Engineer: How does an antibody grip a site where exposed aromatic and aliphatic side chains sit among acids and bases? It has to cover the greasy parts without stranding a charge. The target is a phosphopantetheine-binding protein from Sphingobacterium sp. ML3W: MPDPDEGLLGTGTEYVGARNAVESLLVLIWEEVLGRSGIGIHDNFFDLGGNSLKAMELSLLVRKKIDAKIDLRKLFLHADIESLAAEIDHALWFGKADNVKTDDENKTYISV

The starting Fv has a heavy chain, HC, and a light chain, LC, each numbered sequentially: VH: EVQLVQSGAEVKKPGESLKISCQAFGYKFNYNRTEWIRQMPGQGLEWIGLINSDFDRINYNENFKGQATLSADKSSSTAYLQWSSLKASDTAMYFCARPDVESGLFASLAYWGQGTMVTVSS VL: DVVMTQTPLSLPVTPGEPASISCTSGQSLLDDFGDNRLHWYLQKPGQSPKLLIYKASNRYSGVPDRFSGSGSGTDFTLKISRVEAEDVGVYFCSQNYEAPLTFGQGTKLEIK

The predicted pose of the binder on its target:
């Protein structure tokens, strides 16, 4: 059982809860994959005990529960729920791979 | 049960502006993506654009840039479509639509508002 | 813009008989994740459109199993195995592969 005082849970990352449906579903998926509760949207998947095998399981659950496919290499680059949720939302609204992009692929693009 | 409730029908003169609201009820999760579609009398469906205020994203159909403006109020789950300088050819039924996030279906439009009929007579 | 072409535009059907509607896109709707970004809607007289089939072949919740979708890439079909009086309305195919979202012209199904 995790100790409430465990440094991993308090590694300087402030808890921020899910703010939308994509983040809420990702919290549930991460809790299932990692066997933990109290996961915030800024927590790092690998700091919480994630590994390659669990990342594969995460990808399959995201496909099943959110109807979205994630690139496992991008999970390494975007290891927190906030970043992953924005990437998933970007992929959800159009199928074409060359949709609008910025230096931060998770930022909202406003058409003028 | 998820419902989208739109503001009531409007009769307008050419050159006037329009603001339609679409309020969502019954979602378990906040997901504030709203798409806007219009249907001219006796014709098919025409996409105006989308707004996802959860991720600060707006995408317009190029044909309506400069005419349509999308906005949202996340606290009330309300999206707005504004239309400047209406023409008689803008007479149409205007719909808002949203995905069924409860079923994990984020890319298709499961819920539609009842429609707002806008008549622009010269 | 991706052009969506439906045939037929008018479809009179005797109750209990099958019906079939074709939708052809001007380009492939198959995305990099293997999903066909093609959806079918029914607009019953005096009502808003309602989702029937998503991603070419998946029935939306509550849609009777007499409705089925098939096809991939550019050619798609909606089938109704046994038409009922409540199936009257206009059927639209739609794509969300590439902005702007576009719709077929509609197929008006009528009971003859």
């Amino acid at each position: 059982m995790p100790d409430p005082d465990e440094g991993l849970l308090g590694t300087g990352t402030e808890y921020v809860g899910a703010r939308n449906a994509v983040e809420s579903l990702l919290v549930l998926i991460w809790e299932e994959v990692l066997g933990r509760s109290g996961i915030g949207i800024h927590d790092n998947f690998f700091d919480l005990g994630g590994n390659s095998l669990k990342a594969m399981e995460l990808s399959l659950l995201v496909r099943k529960k959110i109807d979205a496919k994630i690139d496992l290499r991008k999970l390494f680059l975007h290891a927190d729920i906030e970043s992953l949720a924005a990437e998933i939302d970007h992929a959800l609204w159009f199928g074409k791979a060359d949709n609008v992009k910025t230096d931060d692929e998770n930022k909202t693009y406003i058409s003028v | 049960e998820v419902q989208l409730v739109q503001s009531g029908a409007e009769v307008k003169k050419p050159g006037e502006s329009l603001k339609i609201s679409c309020q969502a009820f019954g979602y378990k999760f906040n997901y504030n993506r709203t798409e806007w579609i219009r249907q001219m009398p006796g014709q098919g469906l025409e996409w105006i654009g989308l707004i996802n205020s959860d991720f600060d994203r707006i995408n317009y159909n190029e044909n309506f840039k400069g005419q349509a403006t999308l906005s949202a109020d996340k606290s009330s789950s309300t999206a707005y479509l504004q239309w400047s300088s209406l023409k008689a050819s803008d007479t149409a039924m205007y719909f808002c639509a949203r995905p069924d996030v409860e079923s994990g279906l984020f890319a298709s439009l499961a819920y539609w508002g009842q429609g707002t009929m806008v008549t622009v007579s010269s | 813009d991706v052009v969506m072409t439906q045939t037929p535009l008018s479809l009179p059907v005797t109750p209990g008989e099958p019906a079939s509607i074709s939708c052809t896109s001007g380009q492939s709707l198959l995305d990099d994740f293997g999903d066909n970004r093609l959806h079918w809607y029914l607009q019953k007289p005096g009502q808003s459109p309602k989702l029937l089939i998503y991603k070419a072949s998946n029935r939306y919740s509550g849609v009777p199993d007499r409705f089925s979708g098939s096809g991939s890439g550019t050619d798609f079909t909606l089938k109704i195995s046994r038409v009922e009086a409540e199936d009257v309305g206009v059927y639209f195919c739609s794509q969300n592969y590439e902005a702007p979202l576009t719709f077929g012209q509609g197929t008006k199904l009528e009971i003859k």

Analyst: Every complex here is a computed model, so each binding outcome is a prediction rather than a measurement. Initially, HC covers the target's helical surface around Ala21, Asp89 and Trp93, while LC meets the loops bearing Asp67, Lys69 and Phe94 to Lys96. Residues without a chain label are the target's. Each variant is compared with the template, the best design so far.

Engineer: What does HC p.Ile58Ser do?

Analyst: Its predicted effect is positive, and this becomes the template. In CDR-H2, the isoleucine only grazes Thr108, Tyr109 and Ile110 of the target's tail. Serine instead brushes Trp93, Thr102, Asp103 and Asn106. A small polar residue may suit that polar stretch, though such faint contacts explain little.

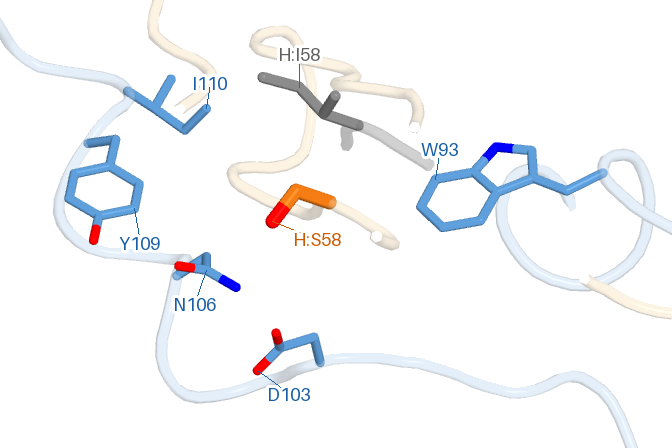
HC p.Ile58Ser near Trp93, Asp103 and Ile110, with the old side chain gray, the new one orange and target residues blue. In every panel, a dashed line is a polar contact in that particular model; the text goes by what most predictions agree on, which may be fewer bonds.

Engineer: And HC p.Phe55Trp and p.Asn59Arg with LC p.Asp31Arg?

Analyst: The predicted effect is strongly negative. Tryptophan keeps the phenylalanine's contacts with Asn20, Ala85, Ala86 and Asp89, adding Val22. However, HC position 59 loses Trp93, LC position 31 loosens from Gly95, and the binder moves. Both arginines find only glancing contacts, so their charges may be poorly accommodated.

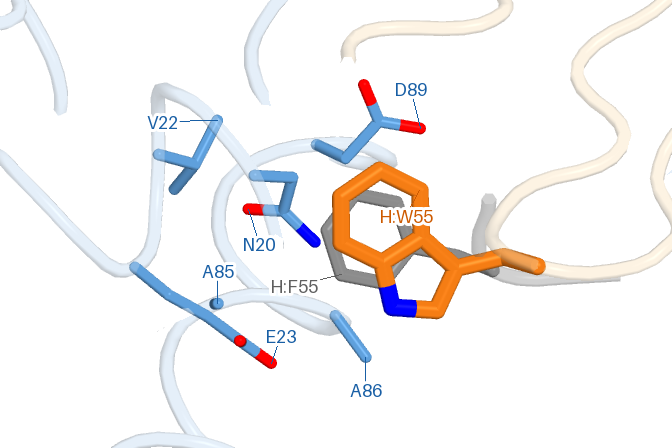
HC p.Phe55Trp beside Asn20, Val22, Ala85, Ala86 and Asp89.

Engineer: What about LC p.Arg37Lys and p.Tyr97Arg?

Analyst: Together they have a negative predicted effect. LC Tyr97, in CDR-L3, lies against Gly95 and Lys96 and hydrogen-bonds to both, backbone to backbone. Arginine trades that for a bond to the Phe94 backbone and brings positive charge near Lys96, which probably repels it. LC Lys37 also holds Gly95 more loosely.

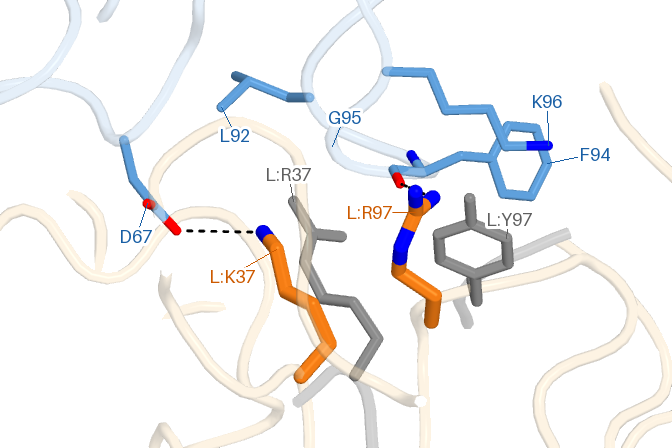
LC p.Tyr97Arg and p.Arg37Lys around Asp67, Phe94, Gly95 and Lys96.

Engineer: Suppose HC takes p.Asn30Asp and p.Ala107Arg.

Analyst: That comes out negative in the prediction. In CDR-H1, aspartate keeps the backbone bond to Ala21 but drops the asparagine's bond to the Arg19 backbone. In CDR-H3, alanine has no lasting contact, whereas arginine reaches Leu92 and Phe94 and bonds to the Leu92 backbone. Meanwhile HC Arg33 leaves Trp93. Neither edit can be blamed individually.

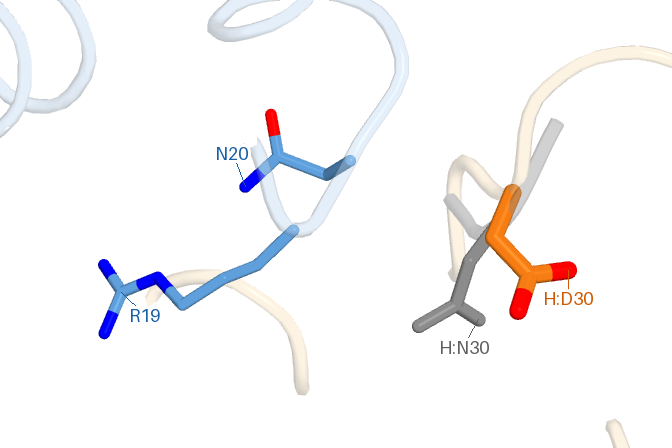
HC p.Asn30Asp next to Arg19 and Asn20.

Engineer: How do HC p.Tyr31Arg and p.Phe106Leu fare?

Analyst: The model gives a large negative effect. HC Tyr31 covers Ala21 and Val22 and hydrogen-bonds to Asp89; arginine abandons all that and sits near the similarly charged Arg19. HC Phe106 rests in a hydrophobic patch of Leu25, Ile66 and Leu92, and here leucine misses Leu25. Either loss could be costly.

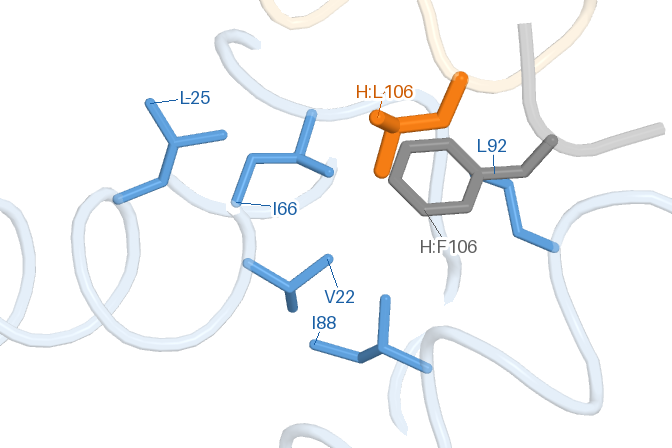
HC p.Phe106Leu among Val22, Leu25, Ile66, Ile88 and Leu92.

Engineer: And HC p.Phe29Val with p.Ala107Arg?

Analyst: The predicted effect is about neutral, so the template stays. Valine meets Ala21 as phenylalanine does, suggesting that this contact needs no ring. Arginine again engages Leu92, but LC Asp31 and LC Arg37 come away from Gly95. Gains and losses may cancel.

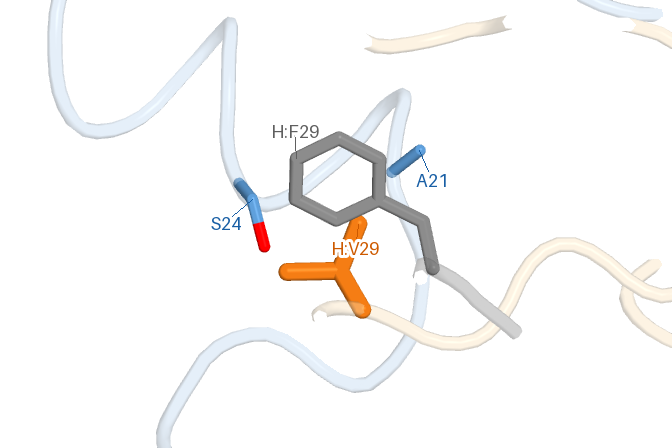
HC p.Phe29Val beside Ala21 and Ser24.

Engineer: What happens with HC p.Phe55Lys alone?

Analyst: The predicted effect is severely negative. The model cannot place this variant reliably, so its contacts are unknown. Phenylalanine spreads across Asn20, Ala85, Ala86 and Asp89, and I infer that a flexible, charged chain cannot replace that flat cover, even with an acid nearby.

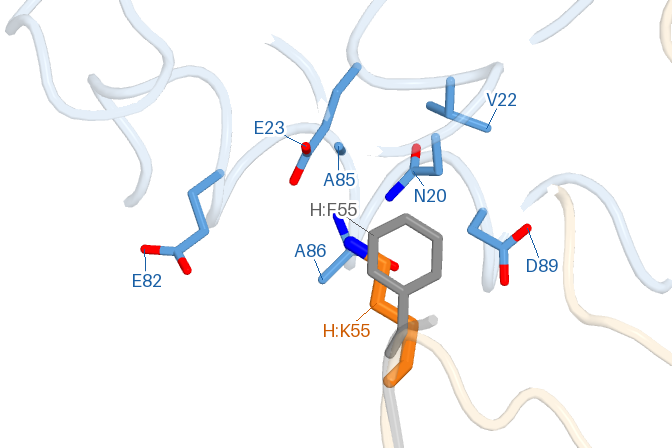
HC p.Phe55Lys laid onto the earlier design's pose, near Asn20, Ala85, Ala86 and Asp89.

Engineer: Take LC p.Asp31Glu, p.Tyr97Leu and p.Leu101Phe.

Analyst: A heavily negative effect is predicted. Glutamate loses the aspartate's contact with Gly95. Leucine merely skims Lys96, without the tyrosine's backbone bonds, and LC Phe101 hardly reaches Trp93 after giving up Phe94. HC Trp47 leaves Phe94 too. The combination seems to unseat this whole target loop.

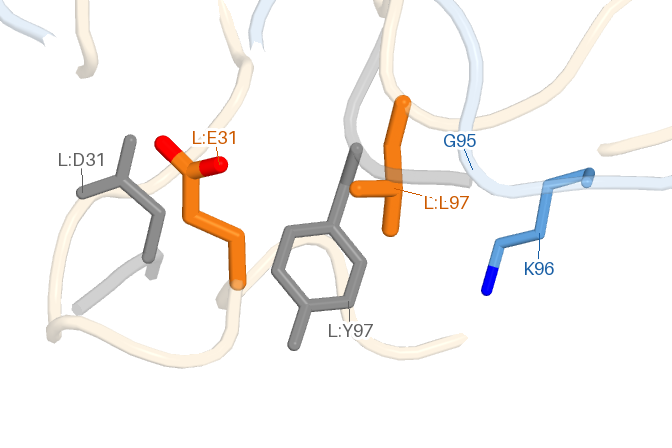
LC p.Tyr97Leu and p.Asp31Glu by Gly95 and Lys96.

Engineer: What of HC p.Leu50Arg with LC p.Asp31Glu and p.Ala99Ile?

Analyst: Here the predicted effect is negative. Arginine preserves the leucine's contact with Trp93 and adds a bond to its backbone. But glutamate again loses Gly95, and isoleucine forfeits the alanine's place against Phe94, perhaps through bulk. The binder resettles, pulling HC Tyr31 off Val22 and Asp89.

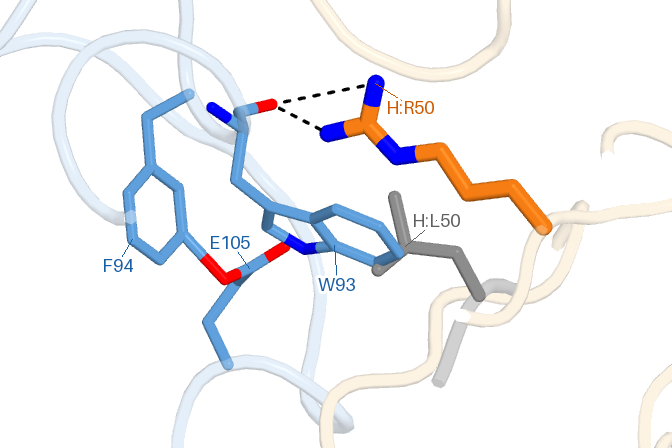
HC p.Leu50Arg near Trp93, Phe94 and Glu105.

Engineer: How about HC p.Ala107Arg with LC p.Arg37Tyr?

Analyst: The pair has a positive predicted effect and joins the template. Where alanine makes no lasting contact, arginine forms a salt bridge with Asp67, leans against Leu92 and hydrogen-bonds to the backbones of Asp67, Ala91, Leu92 and Phe94. Tyrosine keeps the Gly95 contact. Both earlier variants with HC Arg107 retain LC Arg37, so removing that neighboring positive charge may let the new arginine settle.

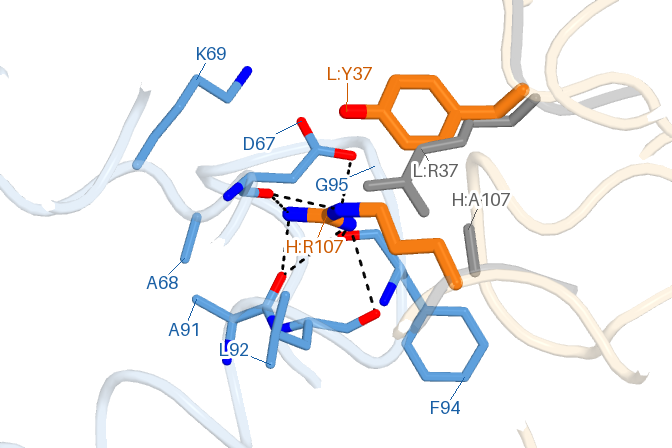
HC p.Ala107Arg and LC p.Arg37Tyr around Asp67, Lys69, Ala91, Leu92 and Gly95.

Engineer: And HC p.Asn30Asp and p.Ile51Leu with LC p.Glu98His?

Analyst: Positive is the predicted effect, and all three carry forward. HC Asp30 retains the backbone bond to Ala21, neither residue at HC position 51 steadily touches the target, and histidine gives up the glutamate's salt bridge with Lys96. Elsewhere, LC Tyr37 gains a hydrogen bond to Lys69 and HC Asn52 closes against Asp89. The edited residues' own contacts do not explain the improvement.

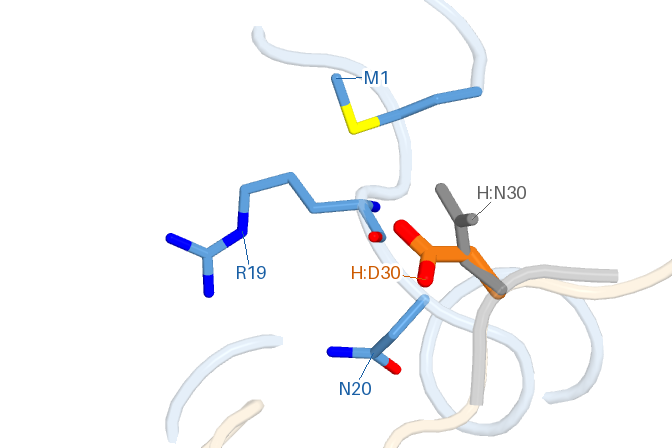
HC p.Asn30Asp near Met1, Arg19 and Asn20.

Engineer: What do HC p.Arg57Tyr and p.Arg107Lys do?

Analyst: Their predicted effect is negative. Tyrosine keeps Trp93 but swaps Thr102 for His90, and HC Ser58 and HC Tyr60 lose backbone bonds with Asp103. Lysine still bonds to the Asp67 and Ala91 backbones, but lacks the salt bridge. Arginine's broad guanidinium group may be better at serving these partners simultaneously.

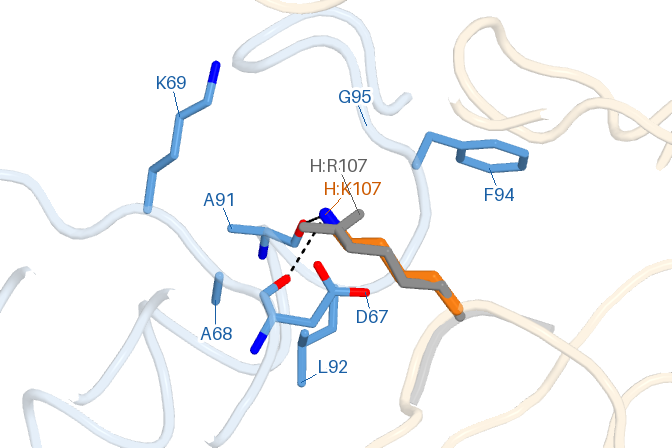
HC p.Arg107Lys among Asp67, Lys69, Ala91 and Leu92.

Engineer: Consider HC p.Phe55Tyr and p.Phe106Leu with LC p.Tyr37Lys.

Analyst: The predicted effect is sharply negative. HC Tyr55 retains Ala85, Ala86 and Asp89 and adds a hydrogen bond to Asn20. Leucine, though, loses Leu25, while lysine surrenders Lys69 and Gly95 for a faint approach to Asp67. Those losses could mask any benefit from the new hydroxyl.

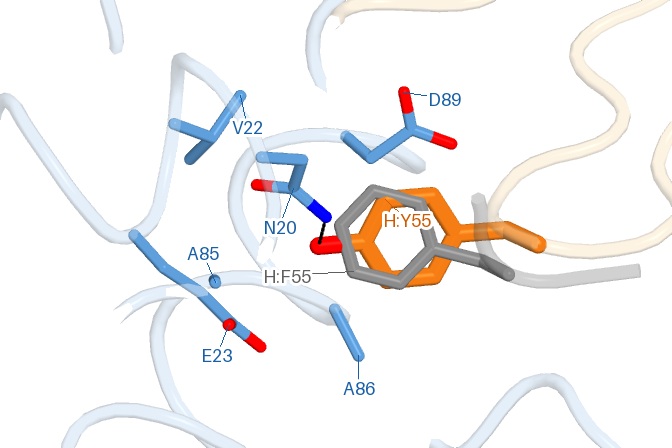
HC p.Phe55Tyr beside Asn20, Ala85, Ala86 and Asp89.

Engineer: And LC p.Tyr37Arg by itself?

Analyst: This reversion is negative in its predicted effect. Arginine gains a salt bridge with Asp67 but loses the tyrosine's Lys69 bond and Gly95 contact, and the binder shifts. With HC Arg107 and LC Lys55 already serving Asp67 in the template, another cation near Lys69 probably overcrowds the area with positive charge.

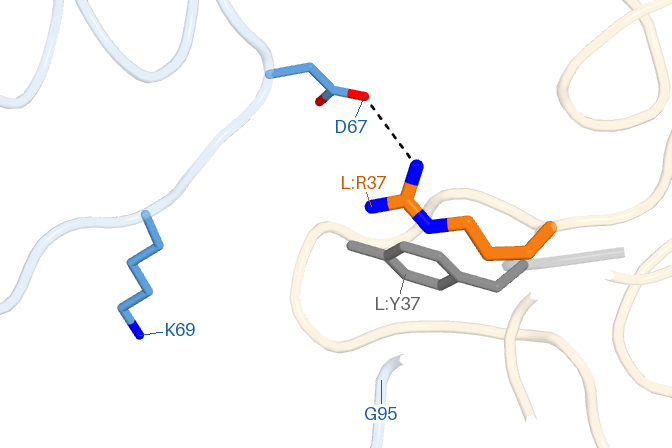
LC p.Tyr37Arg near Asp67, Lys69 and Gly95.

Engineer: What about HC p.Arg33Tyr and p.Leu50Val with LC p.Asp31Ala?

Analyst: The prediction shows a negative effect. Both HC replacements still touch Trp93, but alanine removes the salt bridge that LC Asp31 now makes with Lys69. HC Tyr31 also loses Val22 and its bond to Asp89. Keeping contact with Trp93 appears insufficient when those partners slip.

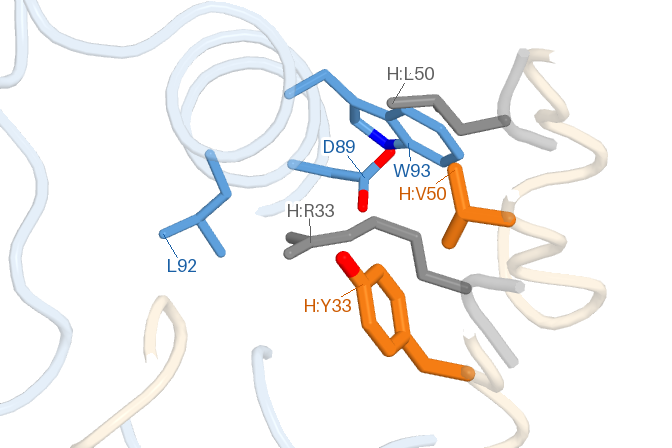
HC p.Arg33Tyr and p.Leu50Val by Asp89, Leu92 and Trp93.

Engineer: How does HC respond to p.Tyr31Pro, p.Phe55Ile and p.Asp56Thr?

Analyst: With a large negative predicted effect. Proline keeps none of the tyrosine's contacts, and the adjacent backbone bond to Ala21 disappears. Isoleucine leaves Ala85 and Ala86, touching Asp89 and Trp93 instead. HC position 56 only brushes the tail either way. Losing both rings around Asp89 is the likeliest cause.

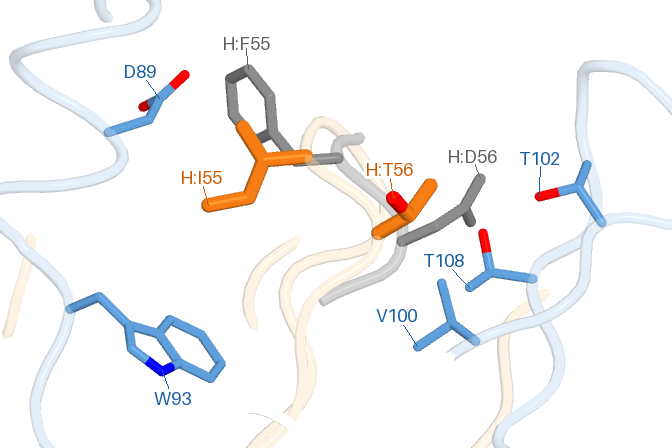
HC p.Phe55Ile and p.Asp56Thr, with the old binder laid onto the new pose, near Asp89, Trp93, Thr102 and Thr108.

Engineer: And HC p.Phe106Leu alone?

Analyst: Its predicted effect is strongly negative. Leucine still touches Leu25, Ile66 and Leu92, so the local partners do not explain it. Farther off, HC Ser58 and HC Asn59 lose bonds with Asp103 and Lys101. The larger, flat ring may fill the patch more completely and steady the whole interface, consistent with the other variants carrying this leucine.

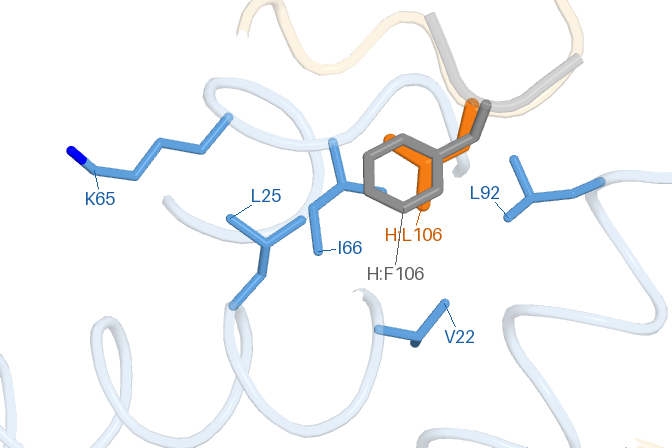
HC p.Phe106Leu among Val22, Leu25, Lys65, Ile66 and Leu92.

Engineer: Which design is best overall?

Analyst: The one with HC p.Asn30Asp, p.Ile51Leu, p.Ile58Ser and p.Ala107Arg, plus LC p.Arg37Tyr and p.Glu98His. Its predicted effect relative to the start is strongly positive, with a confidently modelled interface: VH: EVQLVQSGAEVKKPGESLKISCQAFGYKFDYNRTEWIRQMPGQGLEWIGLLNSDFDRSNYNENFKGQATLSADKSSSTAYLQWSSLKASDTAMYFCARPDVESGLFRSLAYWGQGTMVTVSS VL: DVVMTQTPLSLPVTPGEPASISCTSGQSLLDDFGDNYLHWYLQKPGQSPKLLIYKASNRYSGVPDRFSGSGSGTDFTLKISRVEAEDVGVYFCSQNYHAPLTFGQGTKLEIK

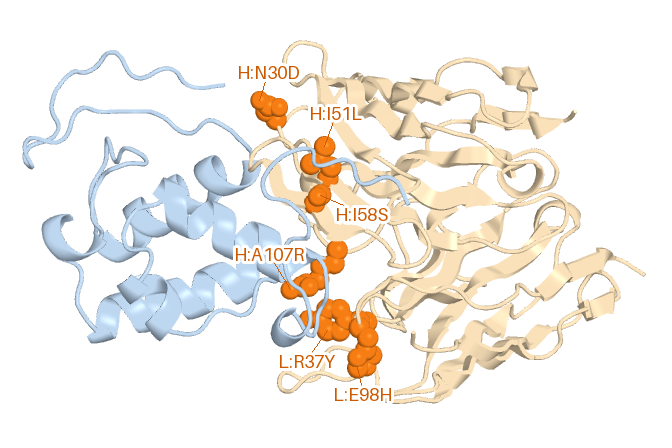
The whole final complex, with the target pale blue, the binder pale orange and side chains differing from the start as orange spheres.

Engineer: So what does this target want from a binder?

Analyst: The predictions favor phenylalanine at HC 106 for Leu25, Ile66 and Leu92, and at HC 55 over Ala85 and Ala86. They favor HC Arg107 at Asp67, paired with neutral LC Tyr37 at Lys69, and small, polar HC Ser58 toward the tail. With evidence only from combined edits, they also favor keeping HC Tyr31 for Asp89, LC Asp31 for Lys69, LC Tyr97 along Gly95 and Lys96, and small LC Ala99 against Phe94.

They argue against replacing the key rings with aliphatic or charged chains, adding cations beside Arg19 or Lys96, and crowding more of them between Asp67 and Lys69. An extra salt bridge or hydrogen bond is not expected to help if the surrounding fit suffers.